Interviewer: The target is thioredoxin from Clostridia: MSVNAVEKIKFQTEVLESTKPVVVDFWAPWCGYCRRLAPAVERLEAEIGSKVTVLKADIDELPEIAQQYEIDTIPTLILFKDGKEADRVVNPPSQDAVEEWLKTNQVL

The starting minibinder is: DKEVERIGRKRFNEVLEELKKEVGPEDFEIESIDLAEAPIQRPGVVLVLSHLATYKARGENVAALLHVTKYEDGSLRFVVRVIRFQ

Structure prediction before any mutation:
């Protein structure tokens, strides 16, 4: 059970052209907290995947996308609605924080 | 491609020197420097090199990245990111 990595081609189709809300976890393998948060993101996907698509984007593999969305701290989760950034959370402390953020954005 | 690697390394050293000056030499400590070839994910691209340095800046973990993209026509694009992480 893993959150799908996003390639640039798949970013267009799976994020920008998606009809569901999409949460993208911007991360990198060298980021210790990103790796420690990964189980929480996996649990979240398992719980809400029918309502919200959850994806991971490695900023080393997607440098232009990371630049476009001005990713200055990782992990950063961005919520997309209808292909547009609706909100973001930087360095969320827990799965509960992410879920509350999504409820605030009315996608849960 | 040795020439792209050399150009990228020179540019990356300049980036690191600028960061060191901004942070202050006594508060800037390199922890790792790496170079890797990254996956090609776009048509028209023939090489992507990723220069990465992780360092401490006033006690915070920071990464500097320079991505060098070479296109089929031989042109280069540079993308610099400075990223805080835990």
């Amino acid at each position: 059970m893993s959150v799908n990595a996003v390639e640039k081609i798949k970013f267009q189709t799976e994020v920008l052209e998606s009809t569901k809300p999409v949460v993208v976890d911007f991360w990198a393998p060298w980021c210790g907290y990103c790796r420690r948060l990964a189980p929480a993101v996996e649990r979240l996907e398992a719980e809400i995947g029918s309502k919200v698509t959850v994806l991971k984007a490695d900023i080393d593999e997607l440098p232009e996308i990371a630049q476009q969305y001005e990713i200055d701290t990782i992990p950063t989760l961005i919520l997309f609605k209808d292909g547009k950034e609706a909100d973001r959370v930087v360095n969320p402390p827990s799965q509960d924080a992410v879920e509350e953020w999504l409820k605030t954005n009315q996608v849960l | 491609d040795k020439e792209v690697e050399r150009i990228g390394r020179k540019r990356f050293n300049e980036v690191l020197e600028e960061l060191k000056k901004e942070v202050g030499p006594e508060d800037f400590e390199i922890e790792s420097i790496d170079l890797a070839e990254a996956p090609i994910q776009r048509p028209g691209v023939v090489l992507v090199l990723s220069h990465l340095a992780t360092y401490k800046a006033r006690g915070e973990n920071v990464a500097a990245l320079l991505h060098v993209t070479k296109y089929e026509d031989g042109s280069l694009r540079f993308v610099v990111r400075v990223i805080r992480f835990q």

Designer: Every structure and binding outcome here is predicted by computation, not measured.

Interviewer: What does R to D at binder position 77 do?

Designer: R77, on strand 4, only grazes target Q67. Predicted affinity holds about level, so we keep the starting design. D77 finds no steady partner, which suggests that charge here matters little in this design.

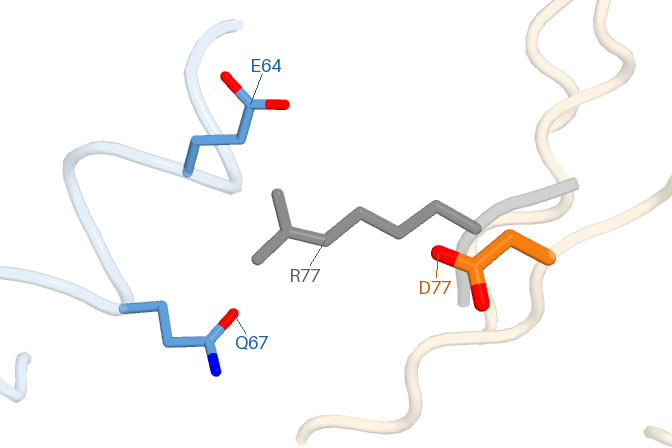
R to D at position 77, with the old side chain gray, the new one orange, and target E64 and Q67 blue. Each close-up shows one of several predicted models, with close polar atoms joined by dashes; the text follows the consensus of the predictions, so the two can differ.

Interviewer: And S to L at position 50?

Designer: S50, on strand 2, just brushes target D60. The mutation is favored by the calculation, and this becomes the working design. L50 packs against D60, probably because its longer side chain fills space that serine leaves open. Binder R81 also gains a hydrogen bond to the target's A66 backbone.

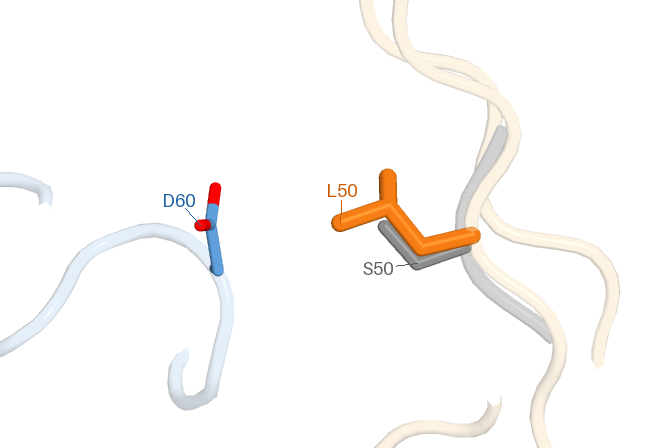
S to L at position 50, beside target D60.

Interviewer: What about A to G at position 38?

Designer: A38, on strand 1, lightly touches target D60. Predicted affinity falls, so alanine stays. G38 makes no lasting contact, and binder Q41 loses its hydrogen bond to the target's K8 backbone. Glycine's flexibility may loosen the strand and the loop beyond it.

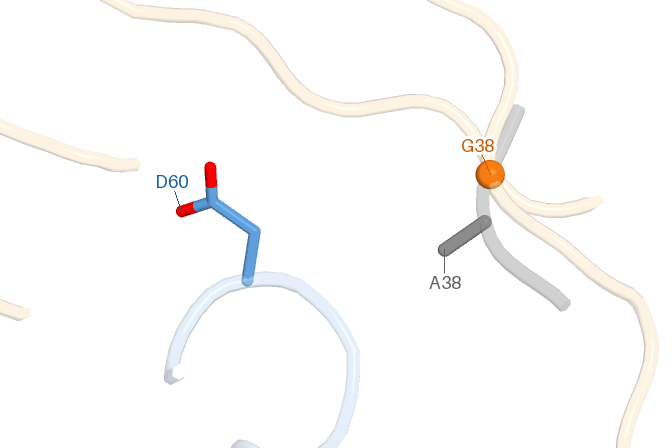
A to G at position 38, near target D60.

Interviewer: How does R to P at position 81 fare?

Designer: R81, on strand 4, hydrogen-bonds to the target backbone at A66 and I71 and rests against Q67. The variant badly underperforms in silico and is dropped. No reliable bound arrangement emerges. Proline lacks both arginine's reach and a backbone NH, so it probably gives up those contacts and distorts the strand.

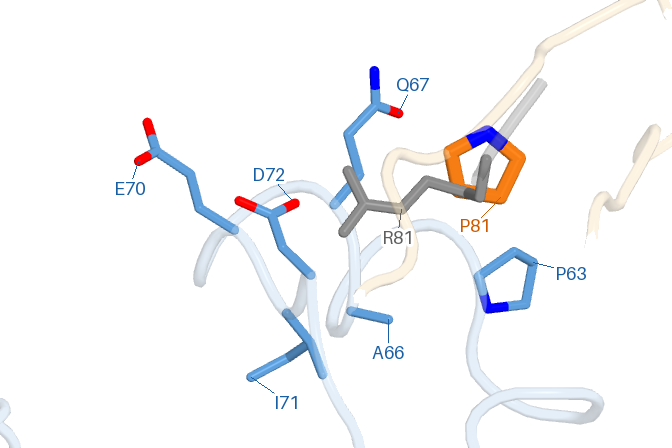
R to P at position 81, overlaid on the earlier pose, with target A66, Q67 and I71.

Interviewer: Suppose V to A at position 79 comes with R to W at position 81?

Designer: V79, also on strand 4, skims target Q67, and R81 has the contacts just described. The pair is strongly disfavored by the calculation, and neither is kept. A79 has no steady contact, while W81 lies against target P63 without arginine's hydrogen bonds. A rigid ring may fit poorly here, but either mutation could be responsible.

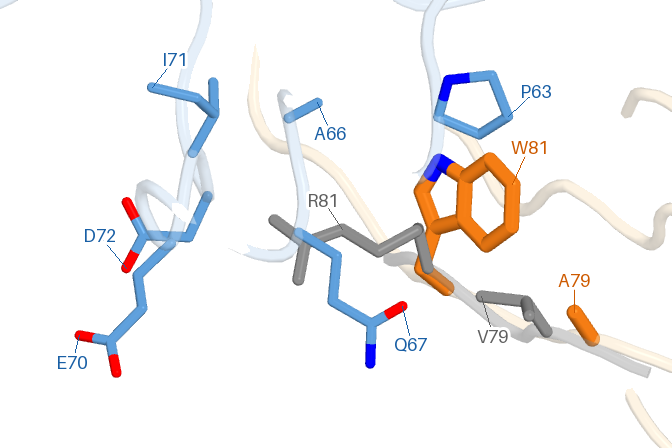
V to A at position 79 and R to W at position 81, with target P63, A66, Q67 and I71.

Interviewer: What happens with R to N at position 42?

Designer: This loop arginine forms a salt bridge with target E64 but sits near the positive K8. Predicted affinity rises sharply, giving a new working design. N42 hydrogen-bonds to target K8, and binder R77 picks up a salt bridge with E64. The likely benefit is that a neutral amide turns repulsion into a hydrogen bond.

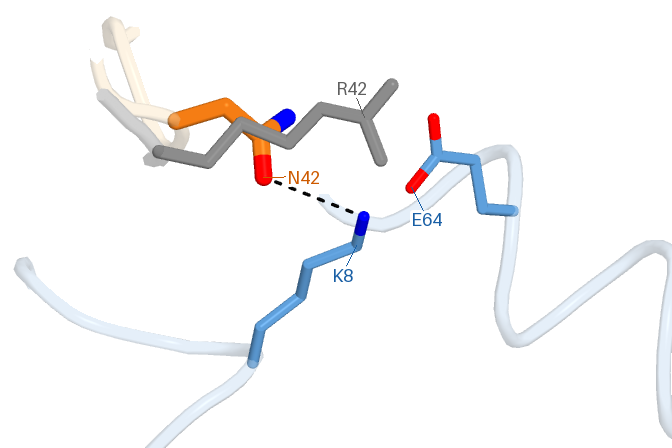
R to N at position 42, with target K8 and E64.

Interviewer: And R to N at position 84?

Designer: R84, on strand 4, pairs backbone to backbone with target D72 and I74, and both touches and hydrogen-bonds to T73. This variant underperforms in silico, so arginine remains. N84 preserves the pairing and packing but trades the T73 bond for one to the D72 backbone. That may be a poor exchange, and losing positive charge near an aspartate could also cost something.

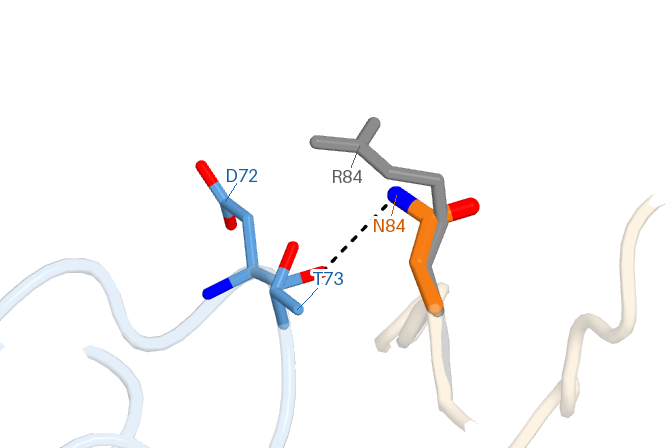
R to N at position 84, with target D72 and T73.

Interviewer: What does F to I at position 85 do?

Designer: F85, in the binder's tail, nestles against target W30, C31 and I74. Predicted affinity falls steeply, and phenylalanine stays. The variant cannot be placed on the target with confidence. A smaller, branched side chain probably cannot cover this patch as a flat ring does.

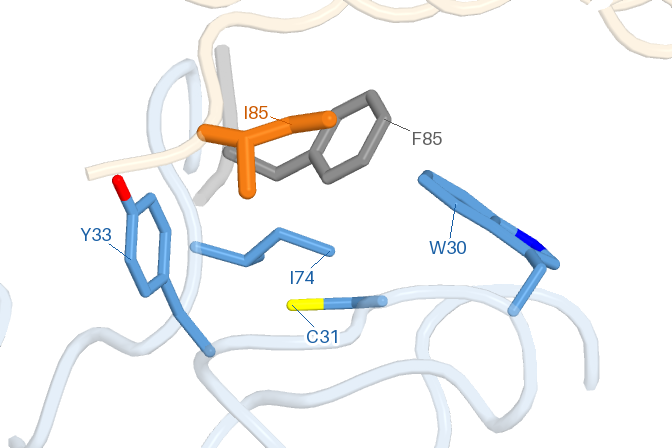
F to I at position 85, with target W30, C31, Y33 and I74.

Interviewer: And F to L at position 85?

Designer: The same phenylalanine contacts are at stake. Leucine is also heavily disfavored by the calculation and set aside. Again the bound position is uncertain, and hydrophobicity alone seems insufficient.

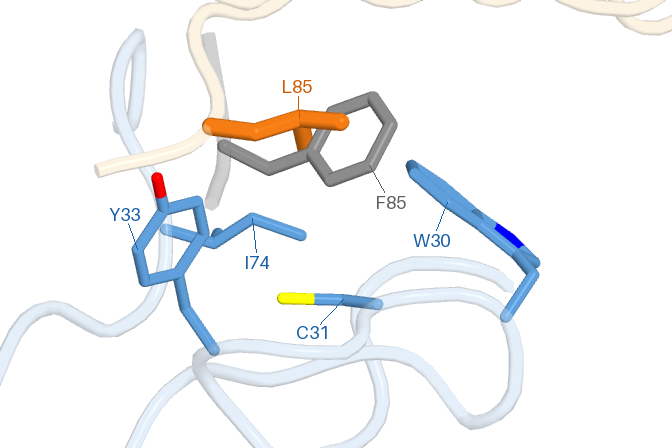
F to L at position 85, with target W30, C31, Y33 and I74.

Interviewer: How about L to R at position 52 with T to L at position 54?

Designer: Both lie on strand 2, where L52 touches target W30 and T54 has no steady partner. Together they outperform in silico and enter the working design. R52 still meets W30 and adds a salt bridge to target D60, while L54 also packs against W30. Elsewhere, binder R81 gains a salt bridge to target D72. Charge pairing and fuller coverage of the tryptophan may both help, but their shares cannot be separated.

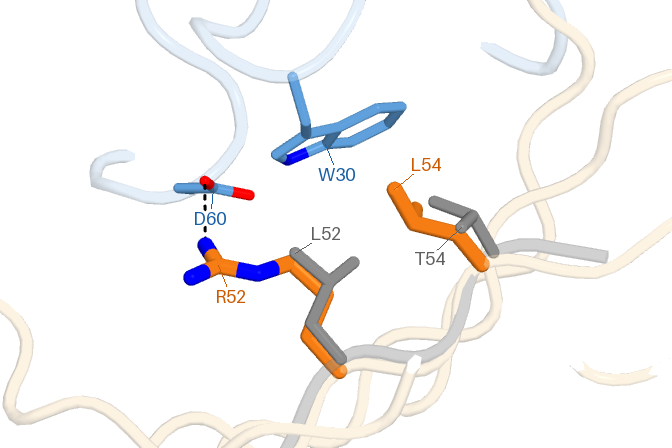
L to R at position 52 and T to L at position 54, with target W30 and D60.

Interviewer: What follows from R to P at position 52?

Designer: R52 holds those contacts with target W30 and D60. Predicted affinity falls a long way, so arginine is retained. There is no trustworthy model of this complex, but proline would plausibly remove both interactions and disrupt strand 2.

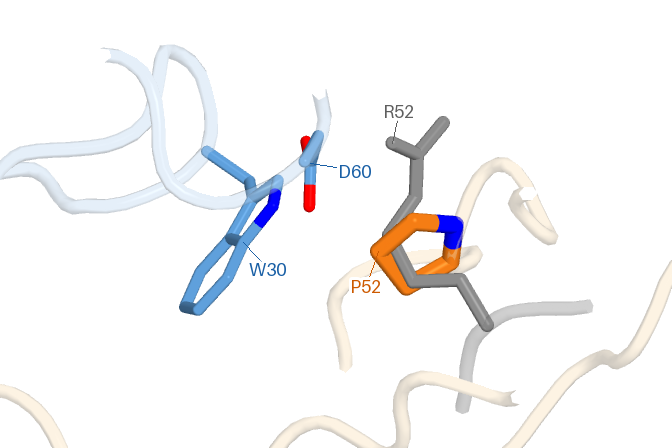
R to P at position 52, with target W30 and D60.

Interviewer: And I to V at position 40?

Designer: I40, in a loop, makes only glancing contact with target A5. The calculation is essentially indifferent, and the working design stands. V40 has no regular contact, so the missing carbon apparently contributes little.

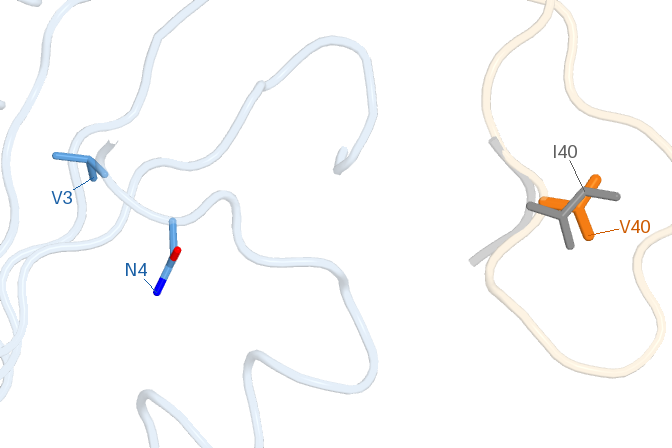
I to V at position 40, near target V3 and N4.

Interviewer: What about Q to R at position 41 plus R to K at position 52?

Designer: From its loop, Q41 hydrogen-bonds to the target backbone at E7, K8 and E61 and touches E7 and L62. R52 engages target W30 and D60. The combination is computed to be unfavorable and is left behind. K52 keeps both contacts, while R41 replaces the backbone bonds with salt bridges to target E7 and E61. Binder N42 also loses a hydrogen bond to target E64. The disturbed loop is a plausible cause, though lysine may contribute.

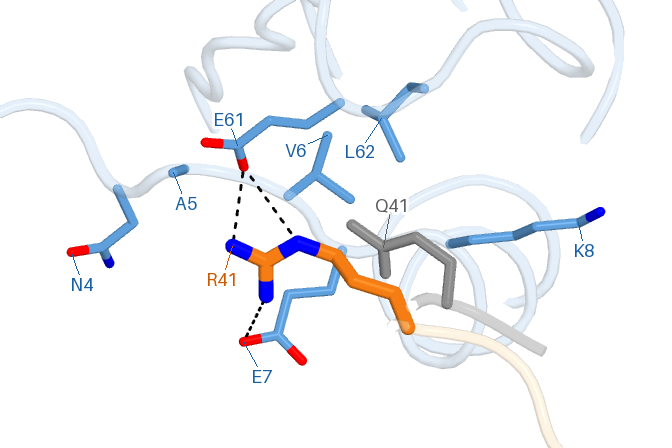
Q to R at position 41, with target E7, K8, E61 and L62.

Interviewer: How does R to M at position 81 compare?

Designer: R81 bonds to the target backbone at A66 and I71, touches Q67 and pairs with D72. Predicted affinity hardly moves, and arginine stays. M81 lies along target P63, A66 and Q67, so packing by a long, flexible chain may offset the lost polar bonds.

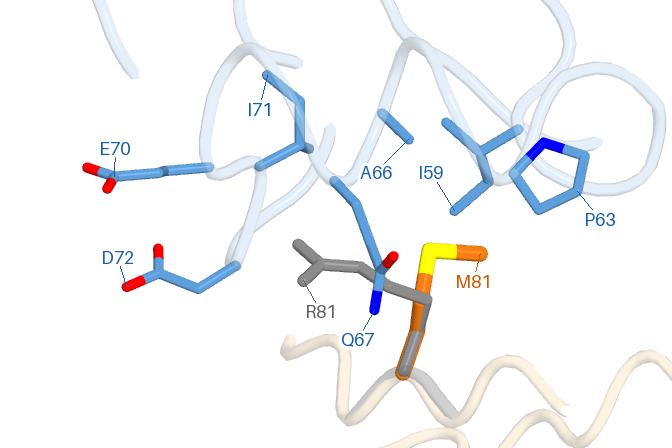
R to M at position 81, with target P63, A66, Q67 and D72.

Interviewer: And L to Y at position 54?

Designer: L54 leans on target W30. The two perform about equally in silico, so leucine remains. Y54 meets W30 too, suggesting that either large side chain can cover it.

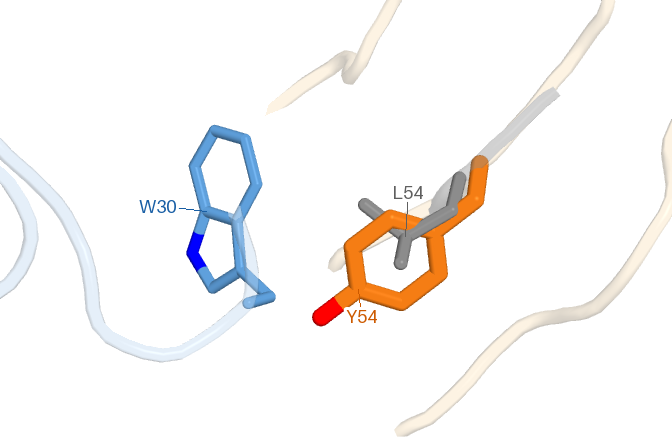
L to Y at position 54, beside target W30.

Interviewer: What of I to P at position 40 with R to K at position 77?

Designer: I40 grazes target A5, and R77 has no steady contact in the current working design. The pair is computed to be roughly neutral and is not adopted. P40 lacks a stable partner, while K77 forms a salt bridge with target E64. The contacts do not explain why that brings no net gain.

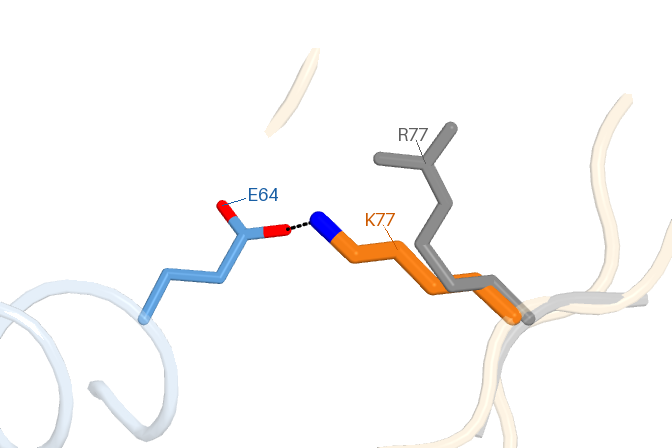
R to K at position 77, with target E64.

Interviewer: What does F to L at position 85 do with R52 and L54 in place?

Designer: F85 still sits against target W30, C31 and I74. The variant underperforms in silico by a wide margin and is discarded. L85 reaches W30 and I74 but misses C31. Binder I83 loses W30, and binder Q86 shifts its backbone bonding from target G32 to I74 and N91. The ring may therefore help position the whole tail.

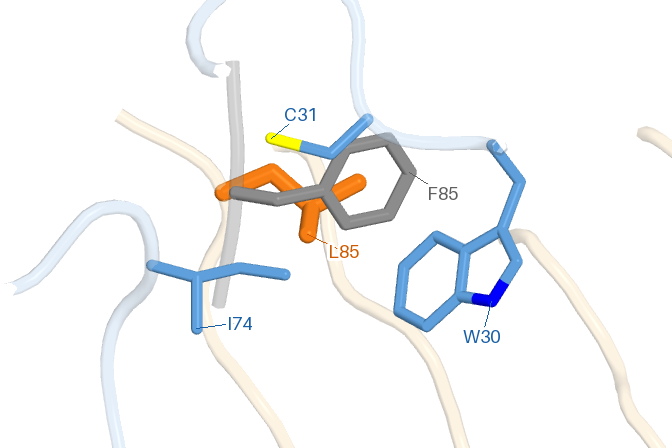
F to L at position 85, with target W30, C31 and I74.

Interviewer: Which design comes out best overall?

Designer: The one carrying R to N at position 42, S to L at position 50, L to R at position 52 and T to L at position 54. Its predicted affinity is far above the starting design's, and its interface is modeled with confidence.

Its sequence is: DKEVERIGRKRFNEVLEELKKEVGPEDFEIESIDLAEAPIQNPGVVLVLLHRALYKARGENVAALLHVTKYEDGSLRFVVRVIRFQ

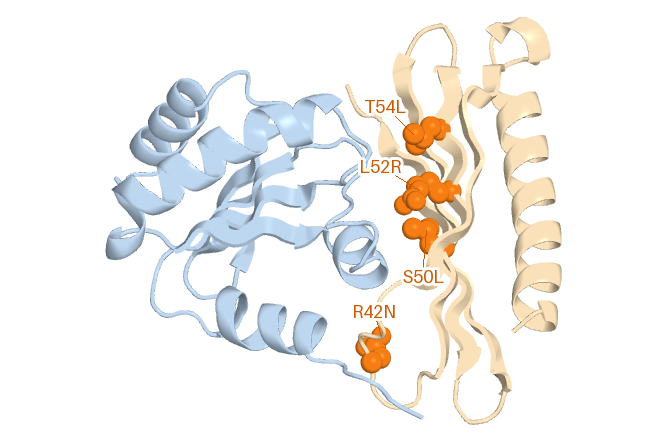
The final complex, with the target pale blue, the binder pale orange and side chains that differ from the start as orange spheres.

Interviewer: What does this target want from a binder?

Designer: The predictions favor surrounding target W30 with the ring of binder F85, supported by hydrophobic A63, L65 and I83 and by leucine or tyrosine at 54. Around target D60, they favor binder L50 for packing and R52 for a salt bridge, alongside H67.

They also favor hydrogen bonds to the target backbone from binder Q41 and R84, a neutral amide at 42 beside target K8, and a long, flexible arginine or methionine at 81. Positions 40 and 77 appear tolerant. The changes to avoid, by these calculations, are proline at strand positions 52 or 81, glycine at 38, arginine at 42, asparagine at 84, and leucine or isoleucine in place of the ring at 85.